Student: The target is an acetyl esterase family enzyme from Eubacteriales.

Target sequence: MSDVNGFLTRPLVLICPGGGYEFTFDRKAEAIAVQYIARGFHACVLRYSVVPAKFPQSLYELAWSVAYLRKHAAEYGIKPDKIIVAGFSAGGHLAASLGVFWDKDWLAKETELSAEQMKPNGLLLS

Starting minibinder: ELRFRMREVEAGGGRYFKLEVVYRYRDARGRRRKLELDIYAPPAEARRLRRRNRDYRRNAREFFRPLQ

Structure prediction before any mutation:
Amino acid sequence: MSDVNGFLTRPLVLICPGGGYEFTFDRKAEAIAVQYIARGFHACVLRYSVVPAKFPQSLYELAWSVAYLRKHAAEYGIKPDKIIVAGFSAGGHLAASLGVFWDKDWLAKETELSAEQMKPNGLLLS
Amino acid sequence: ELRFRMREVEAGGGRYFKLEVVYRYRDARGRRRKLELDIYAPPAEARRLRRRNRDYRRNAREFFRPLQ
Repeated sequence: MSDVNGFLTRPLVLICPGGGYEFTFDRKAEAIAVQYIARGFHACVLRYSVVPAKFPQSLYELAWSVAYLRKHAAEYGIKPDKIIVAGFSAGGHLAASLGVFWDKDWLAKETELSAEQMKPNGLLLS
Repeated sequence: ELRFRMREVEAGGGRYFKLEVVYRYRDARGRRRKLELDIYAPPAEARRLRRRNRDYRRNAREFFRPLQ
């Protein structure tokens, strides 16, 4: 019989919060994460680079985060093919950008990742 | 530079654990940048996340190294 990983794995929601100030991120993002945990997901918040950093640096960071979570899914109890990227306000634009560009050669070159490593398995846009 | 911290949080009437993974790096133009992944765990998974903290640090360092 397989080990514990096969019985404990869950899909993951990776949350891209909106706003530009840390206190706004903390309050809103944590509340959202807890709601998804209650519904049987693992939850993660990406606090991506903000001012003075600009797009696409945050897109690279999102891509790296998805690939990291997928590569180490067993260690975190995550289903590696069920990594859902959720975005709210400005974070929604970031999440949508990965959904549009995950398979583009320029993004693979910039991140040093394959499309399969960066692919979101779903999007939740608000 | 990588920093890992495990914290207990209370939210939504329950206790949860948060693994903070902070990665500071320099982008292609030499500018200092930071990303943070906050990985939340329900109580049932808290021991697994706590016990694997050392492994998470090693894995994050190895994976995020190409960002530099």

Tutor: Every structure and binding outcome here is computed rather than measured.

Student: Does L35V+I39F+Y56Q weaken the interaction between binder and target?

Tutor: No, the predicted interaction is essentially unaffected, so the starting design remains our reference. Binder residue 35 trades target Leu46 and Glu61 for Trp64 and Ser65, while the larger Phe39 adds target Leu69. Binder Gln56 hydrogen-bonds to target Tyr68 instead of the Glu75 backbone, and binder Tyr25 loses its hydrogen bonds. Gains and losses may cancel.

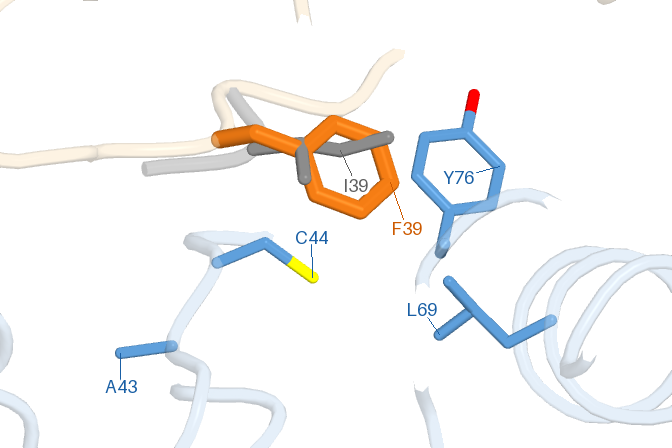
I39F beside target Cys44, Leu69 and Tyr76, with the old side chain gray, the new one orange and target residues blue. Each close-up shows one of several predicted models, with close polar atoms joined by dashes; some don't hold up in repeat predictions, and the text doesn't count them.

Student: Tell me whether E36Q+N59H affects binding.

Tutor: It seems to: predicted binding improves, and this mutant becomes the reference. Gln36, on the binder's third strand, gives up a salt bridge to target Arg47 but keeps their backbone hydrogen bond. On the binder's helix, His59 loses asparagine's hydrogen bonds to target His72 and Glu75. Those losses don't explain the gain, though binder Val21 and Arg48 find new contacts.

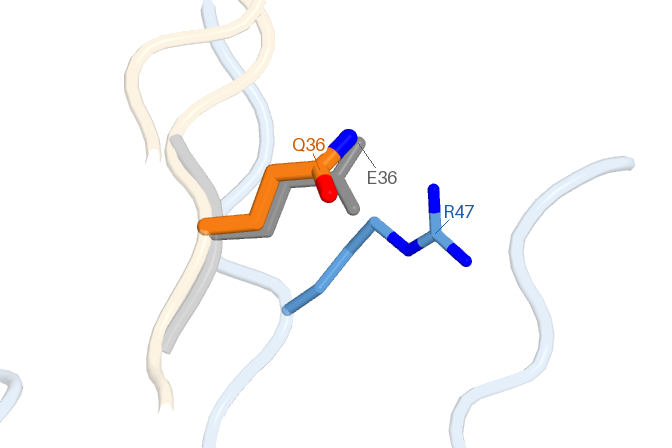
E36Q beside target Arg47.

Student: Give me a call on E45M+R48Y: keep, cut, or indifferent?

Tutor: Cut; predicted binding worsens. On the binder's helix, Met45 exchanges a salt bridge with target Arg10 for contact with Leu8 and His42. Binder residue 48 shifts from target Tyr76 and Gly77 to Phe7 and Glu75. Either swap could be responsible.

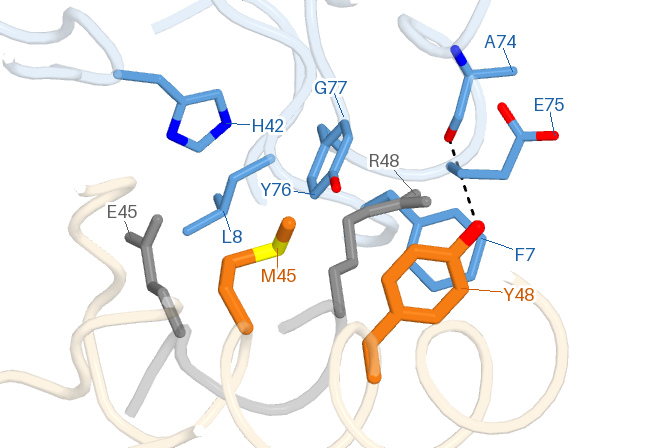
E45M+R48Y among target Phe7, Leu8, His42 and Glu75.

Student: If we swap in E10D+A11L+E45R, does the binder hold on any differently?

Tutor: Yes, it is predicted to hold less well. On the binder's first strand, Asp10 loses a faint contact with target Glu30, while Leu11 keeps alanine's partners. Binder Arg45 forfeits the salt bridge to target Arg10, as expected from reversing the charge, which may contribute.

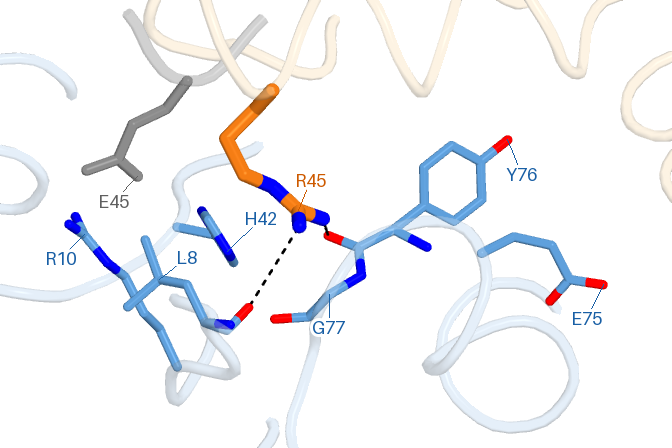
E45R near target Arg10, His42 and Tyr76.

Student: Does L2I weaken the interaction?

Tutor: Yes, the modelled interaction weakens. Neither side chain at this first-strand position makes lasting contact with the target. Elsewhere, binder Tyr56 regains contacts while Leu19, Val21 and Arg48 lose some, leaving no clear explanation.

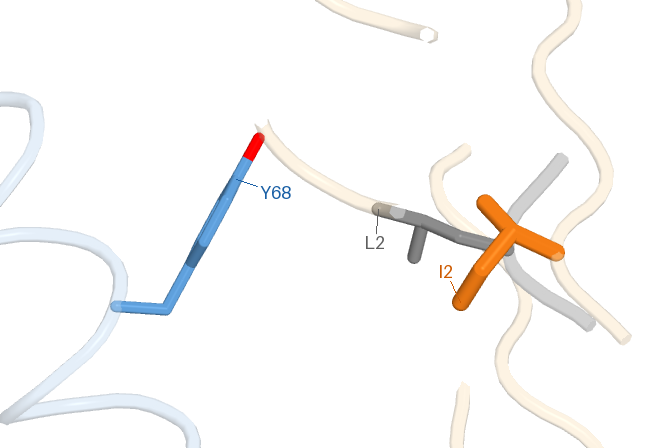
L2I shown with target Tyr68.

Student: Tell me whether R24D+I39L+Y56I affects binding.

Tutor: It seems to: computed binding improves, giving a new reference. Binder residue 24, on the second strand, stays out of contact, and Leu39 keeps target Cys44 and Tyr76. Binder Ile56 rests against target Glu75 and Tyr76, where tyrosine has no stable contact in the previous reference. Binder His59 and Ala60 also engage, so the helix may sit better.

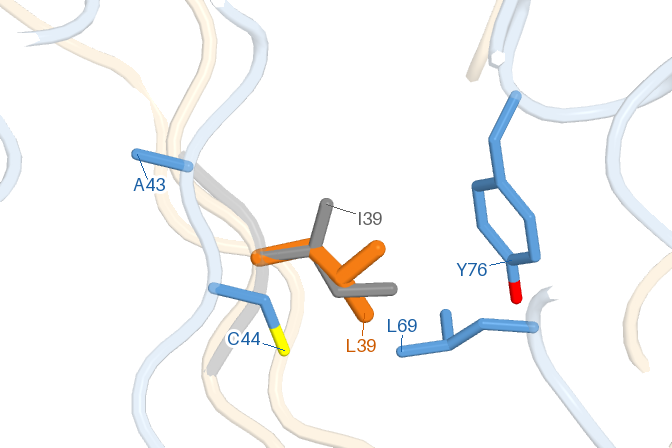
I39L beside target Cys44 and Tyr76.

Student: Keep, cut, or indifferent on A11W+L37N+R51Y?

Tutor: Cut; predicted binding is far worse. Leu37, on the binder's third strand, nestles among target Cys44, Leu46, Ser65 and Tyr68. Asparagine hydrogen-bonds to that serine but loses the leucine and tyrosine, plausibly a poor trade in a largely hydrophobic site. Binder Trp11 also moves from target Glu30 to Arg27, Ala31 and Val34, so blame is uncertain. Binder residue 51 stays clear of the target.

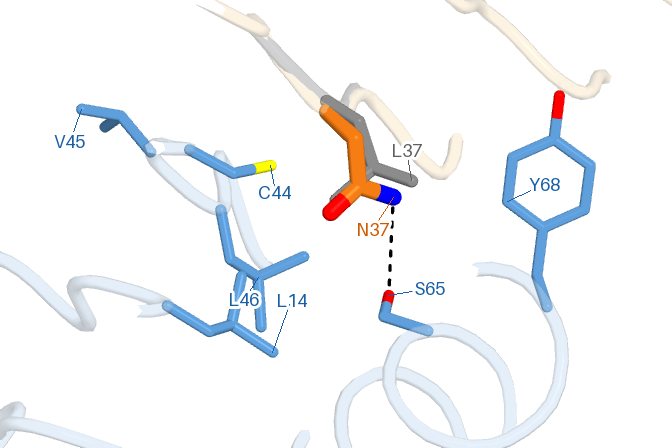
L37N among target Cys44, Leu46, Ser65 and Tyr68.

Student: With L37K, does the binder hold on any differently?

Tutor: Yes, it loses much of its predicted hold. Lysine still reaches target Cys44, Ser65 and Tyr68 but loses Leu46, and binder Lys34 loses its backbone hydrogen bond to target Ser49. This lone swap shows the position matters, probably because burying a charge there is costly.

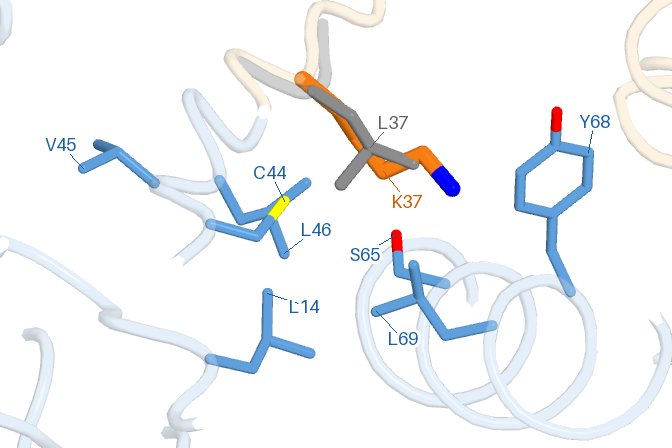
L37K among target Cys44, Leu46, Ser65 and Tyr68.

Student: Does E45M alone weaken the interaction?

Tutor: No, the predicted interaction tightens, and this becomes the reference. Binder Glu45 by now only grazes target Phe7 and His42, with no salt bridge to lose. Methionine settles against that histidine, which may suit its flexible, nonpolar chain. That casts suspicion on R48Y in the earlier pair, although the reference differs.

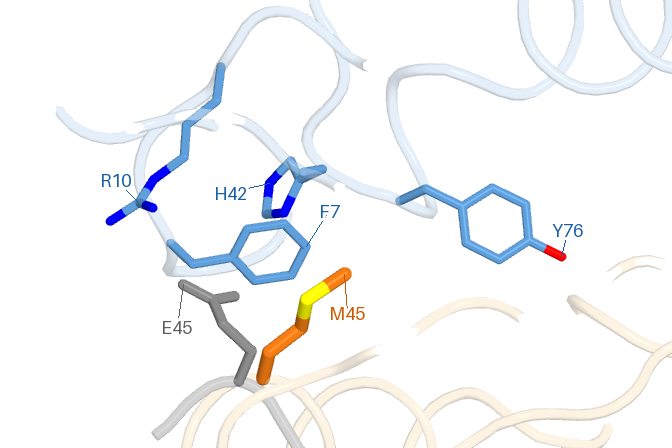
E45M near target Phe7, Arg10, His42 and Tyr76.

Student: Tell me whether A11I+D55R affects binding.

Tutor: It seems to: modelled binding weakens. Binder Ile11 adds target Val34 to its Glu30 contact, and binder residue 55, on the helix, only brushes target Glu75 either way. Salt bridges appear elsewhere, but binder Lys18 also nears the like-charged target Arg47. The contacts don't settle the cause.

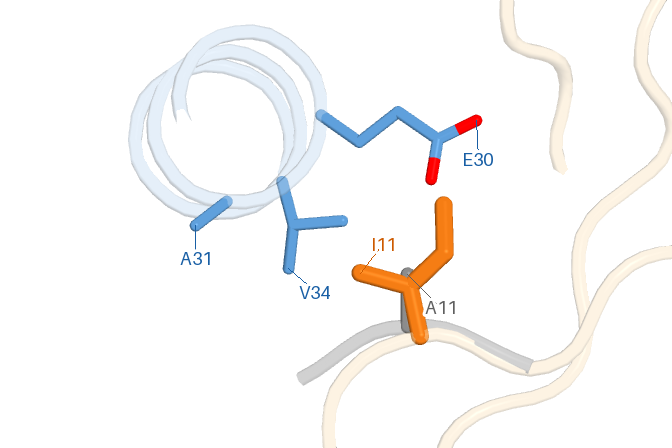
A11I beside target Glu30, Ala31 and Val34.

Student: What is your call on G12L?

Tutor: Indifferent; predicted binding is flat, so glycine stays. In this binder loop, glycine skims target Val34, whereas leucine lies against Ala31, Val34 and Gln35. Extra contact need not bring a benefit.

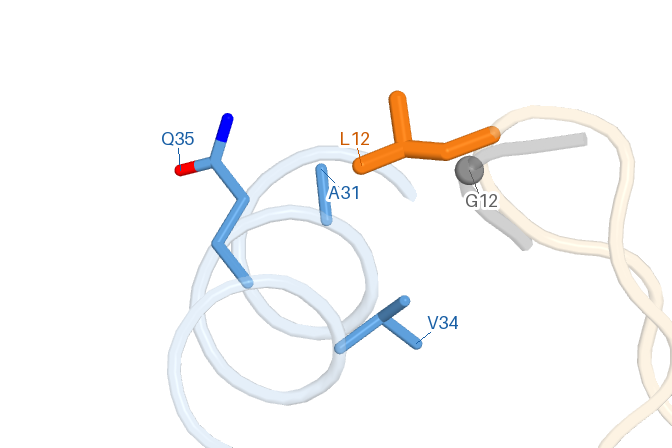
G12L beside target Ala31, Val34 and Gln35.

Student: If we swap in F64E+P66T, does the hold change?

Tutor: Yes, the predicted hold is far weaker. On the binder's helix, Phe64 leans on target Tyr68; glutamate loses that contact, as does binder Ala60. Binder Thr66, like proline, makes only glancing contact around target Glu112. Replacing an aromatic ring with a charge is the likelier cause, though neither swap is isolated.

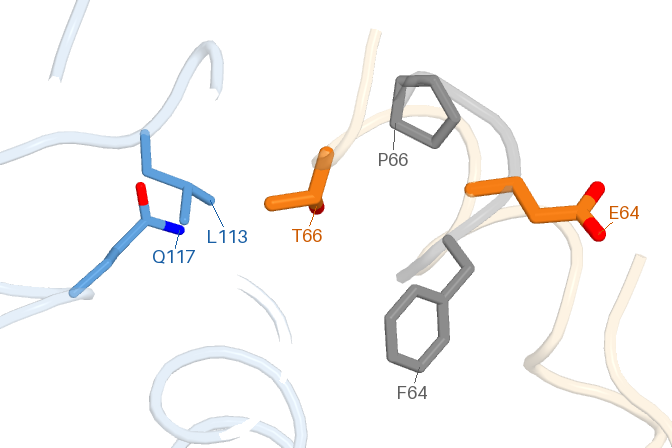
F64E+P66T near target Leu113 and Gln117, with the old binder laid onto the new pose.

Student: Does Y16L weaken the interaction?

Tutor: No, the computed interaction is about the same, and the reference stands. Tyr16, on the binder's second strand, covers target Val34 and Ile37, which leucine hardly reaches. That contact seems to contribute little.

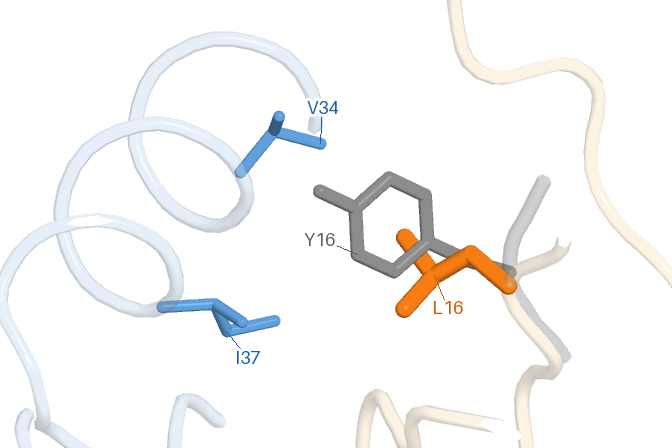
Y16L beside target Val34 and Ile37.

Student: Tell me whether A60F affects binding.

Tutor: It seems to: predicted binding weakens. Both side chains meet target Tyr68 from the binder's helix, but with phenylalanine present, binder Leu37 loses that tyrosine. The bulky ring may crowd a spot where alanine fits.

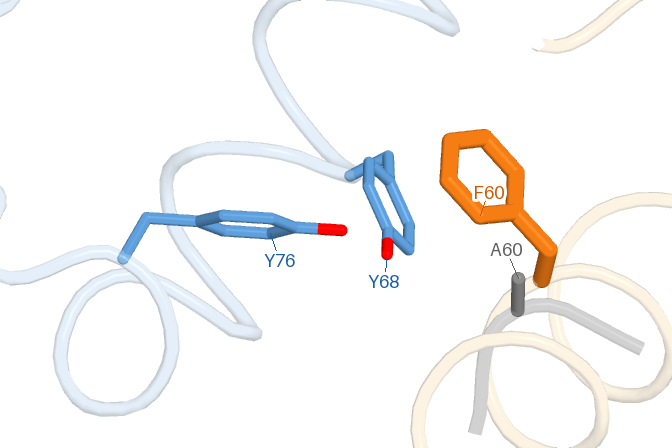
A60F beside target Tyr68 and Tyr76.

Student: Keep, cut, or indifferent on Y16I+M45Y+F63V?

Tutor: Cut; modelled binding worsens. On the binder's helix, the smaller Val63 keeps target Tyr68 and Lys71 but loses Ala67. Binder Ile16 loosens from target Val34 and Ile37, while binder Tyr45 adds a hydrogen bond to the target's Tyr76 backbone. Lost packing may outweigh that bond.

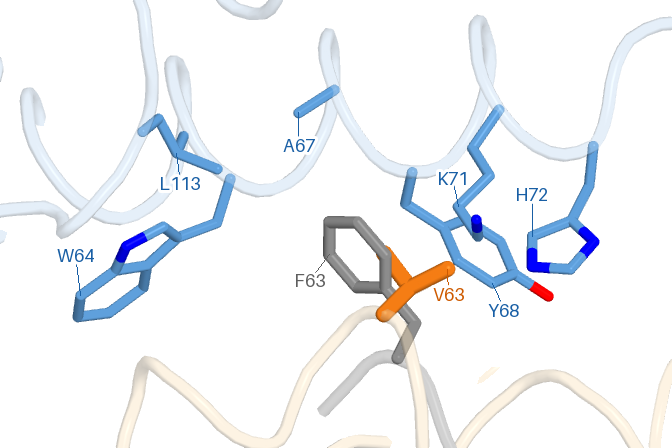
F63V beside target Ala67, Tyr68 and Lys71.

Student: With D55R+R65A, does the binder hold on any differently?

Tutor: Not really; the prediction is much as before, and neither swap is kept. Binder residue 55 still only brushes target Glu75, and binder residue 65, also helical, remains out of contact. This hints that A11I is the liability in A11I+D55R.

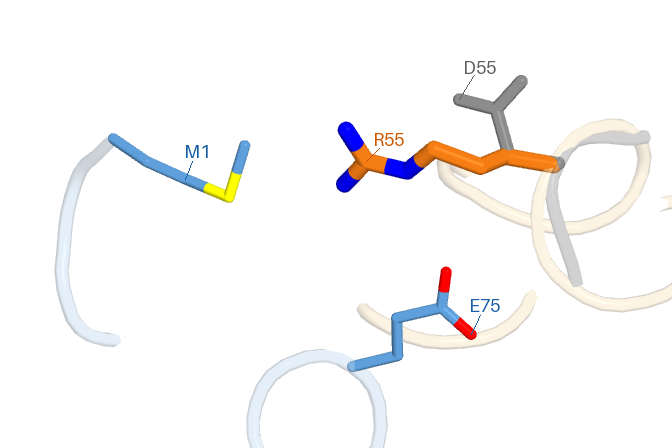
D55R shown with target Met1 and Glu75.

Student: Does D24R+L39I+H59R weaken the interaction?

Tutor: Yes, it is predicted to. Binder Arg59 replaces a hydrogen bond to target Glu75 with a salt bridge. Binder residues 24 and 39 return to their starting identities with unchanged contacts, and Leu35 loses target Trp64. The cause is unclear, but a new salt bridge is no guarantee of improvement.

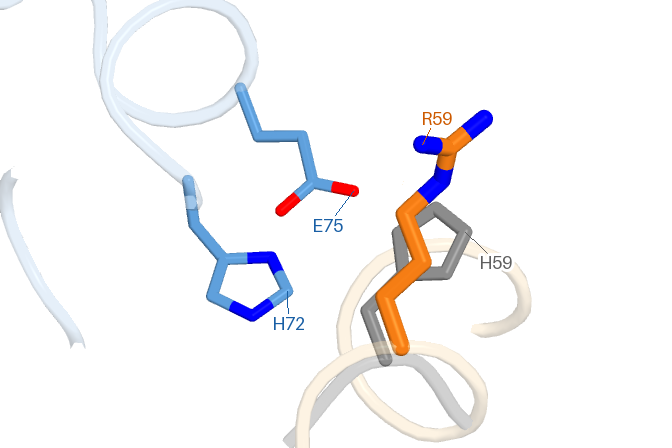
H59R beside target His72 and Glu75.

Student: Tell me whether V9L+Q36Y+L37M affects binding.

Tutor: It seems to: predicted binding weakens greatly. Binder Leu9 still just skims target Glu30, and binder Tyr36 retains the backbone bond to target Arg47. Binder Met37 loses target Leu46, and the hydrogen bond to target Ser49 disappears, as in the asparagine and lysine mutants. Despite the accompanying swaps, that pattern suggests leucine's shape matters as well as its hydrophobicity.

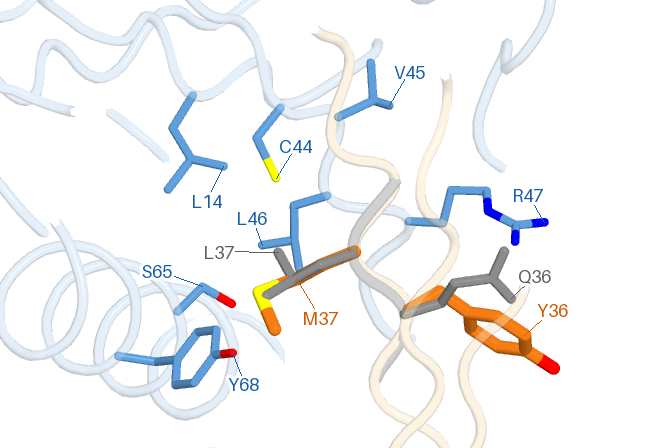
Q36Y+L37M among target Cys44, Leu46, Arg47 and Tyr68.

Student: Give me a call on V21I+Y23V+R54A.

Tutor: Keep; predicted binding improves, making this the reference. On the binder's second strand, Ile21 lightly touches target Tyr68 as well as valine's partner, Tyr76. Binder residues 23 and 54 have no lasting contact before or after. The contacts don't explain the gain; an effect on the binder's own fold is possible.

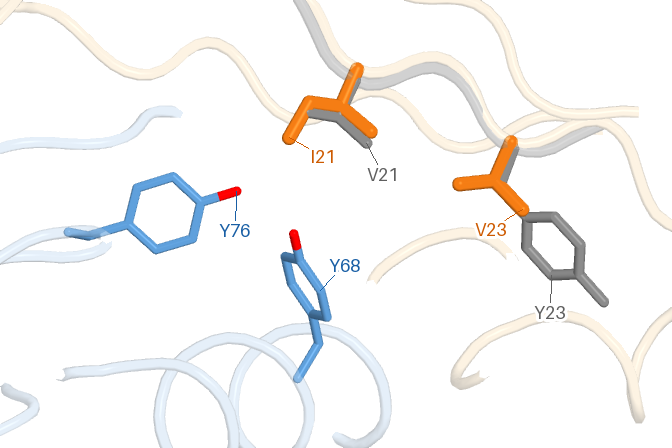
V21I+Y23V shown with target Tyr68 and Tyr76.

Student: Which design is best overall?

Tutor: That mutant, which is predicted to bind far better than the start. It carries V21I+Y23V+R24D+E36Q+I39L+E45M+R54A+Y56I+N59H.

Its sequence: ELRFRMREVEAGGGRYFKLEIVVDYRDARGRRRKLQLDLYAPPAMARRLRRRNADIRRHAREFFRPLQ

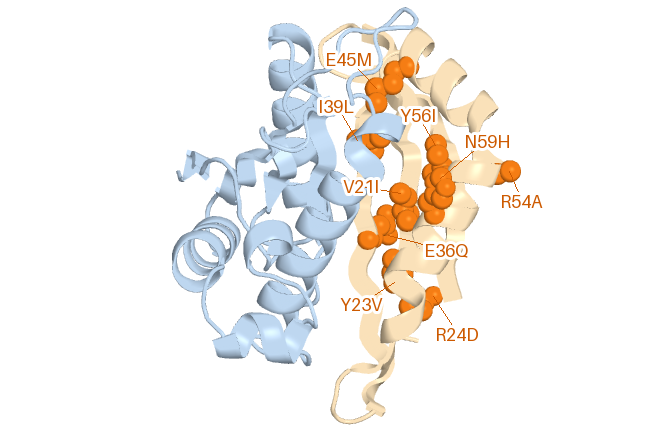
The final complex, with the target pale blue, the binder pale orange and side chains that differ from the start as orange spheres.

Student: What does this target want from a binder?

Tutor: The predictions favor a strand that pairs with the target's own, with binder residues 36, 38 and 40 making backbone hydrogen bonds to target Arg47, Val45 and Ala43. Along it, they favor leucine at binder position 37, fitted among target Cys44, Leu46, Ser65 and Tyr68, and a hydrophobic side chain at 39 against target Cys44 and Tyr76.

On the binder's helix, they favor methionine at 45 against target His42, and a small alanine at 60 beside target Tyr68. Aromatic rings at binder positions 63 and 64 probably help by flanking that same tyrosine. Binder Ile56 and His59 meet target Glu75, though neither swap is tested alone.

The predictions argue against replacing binder Leu37, particularly with a polar or charged residue, against bulk at 60, and probably against a charge at 64. Enlarging binder residues 11 or 12 to cover target Val34 brings no predicted gain in any mutant tried.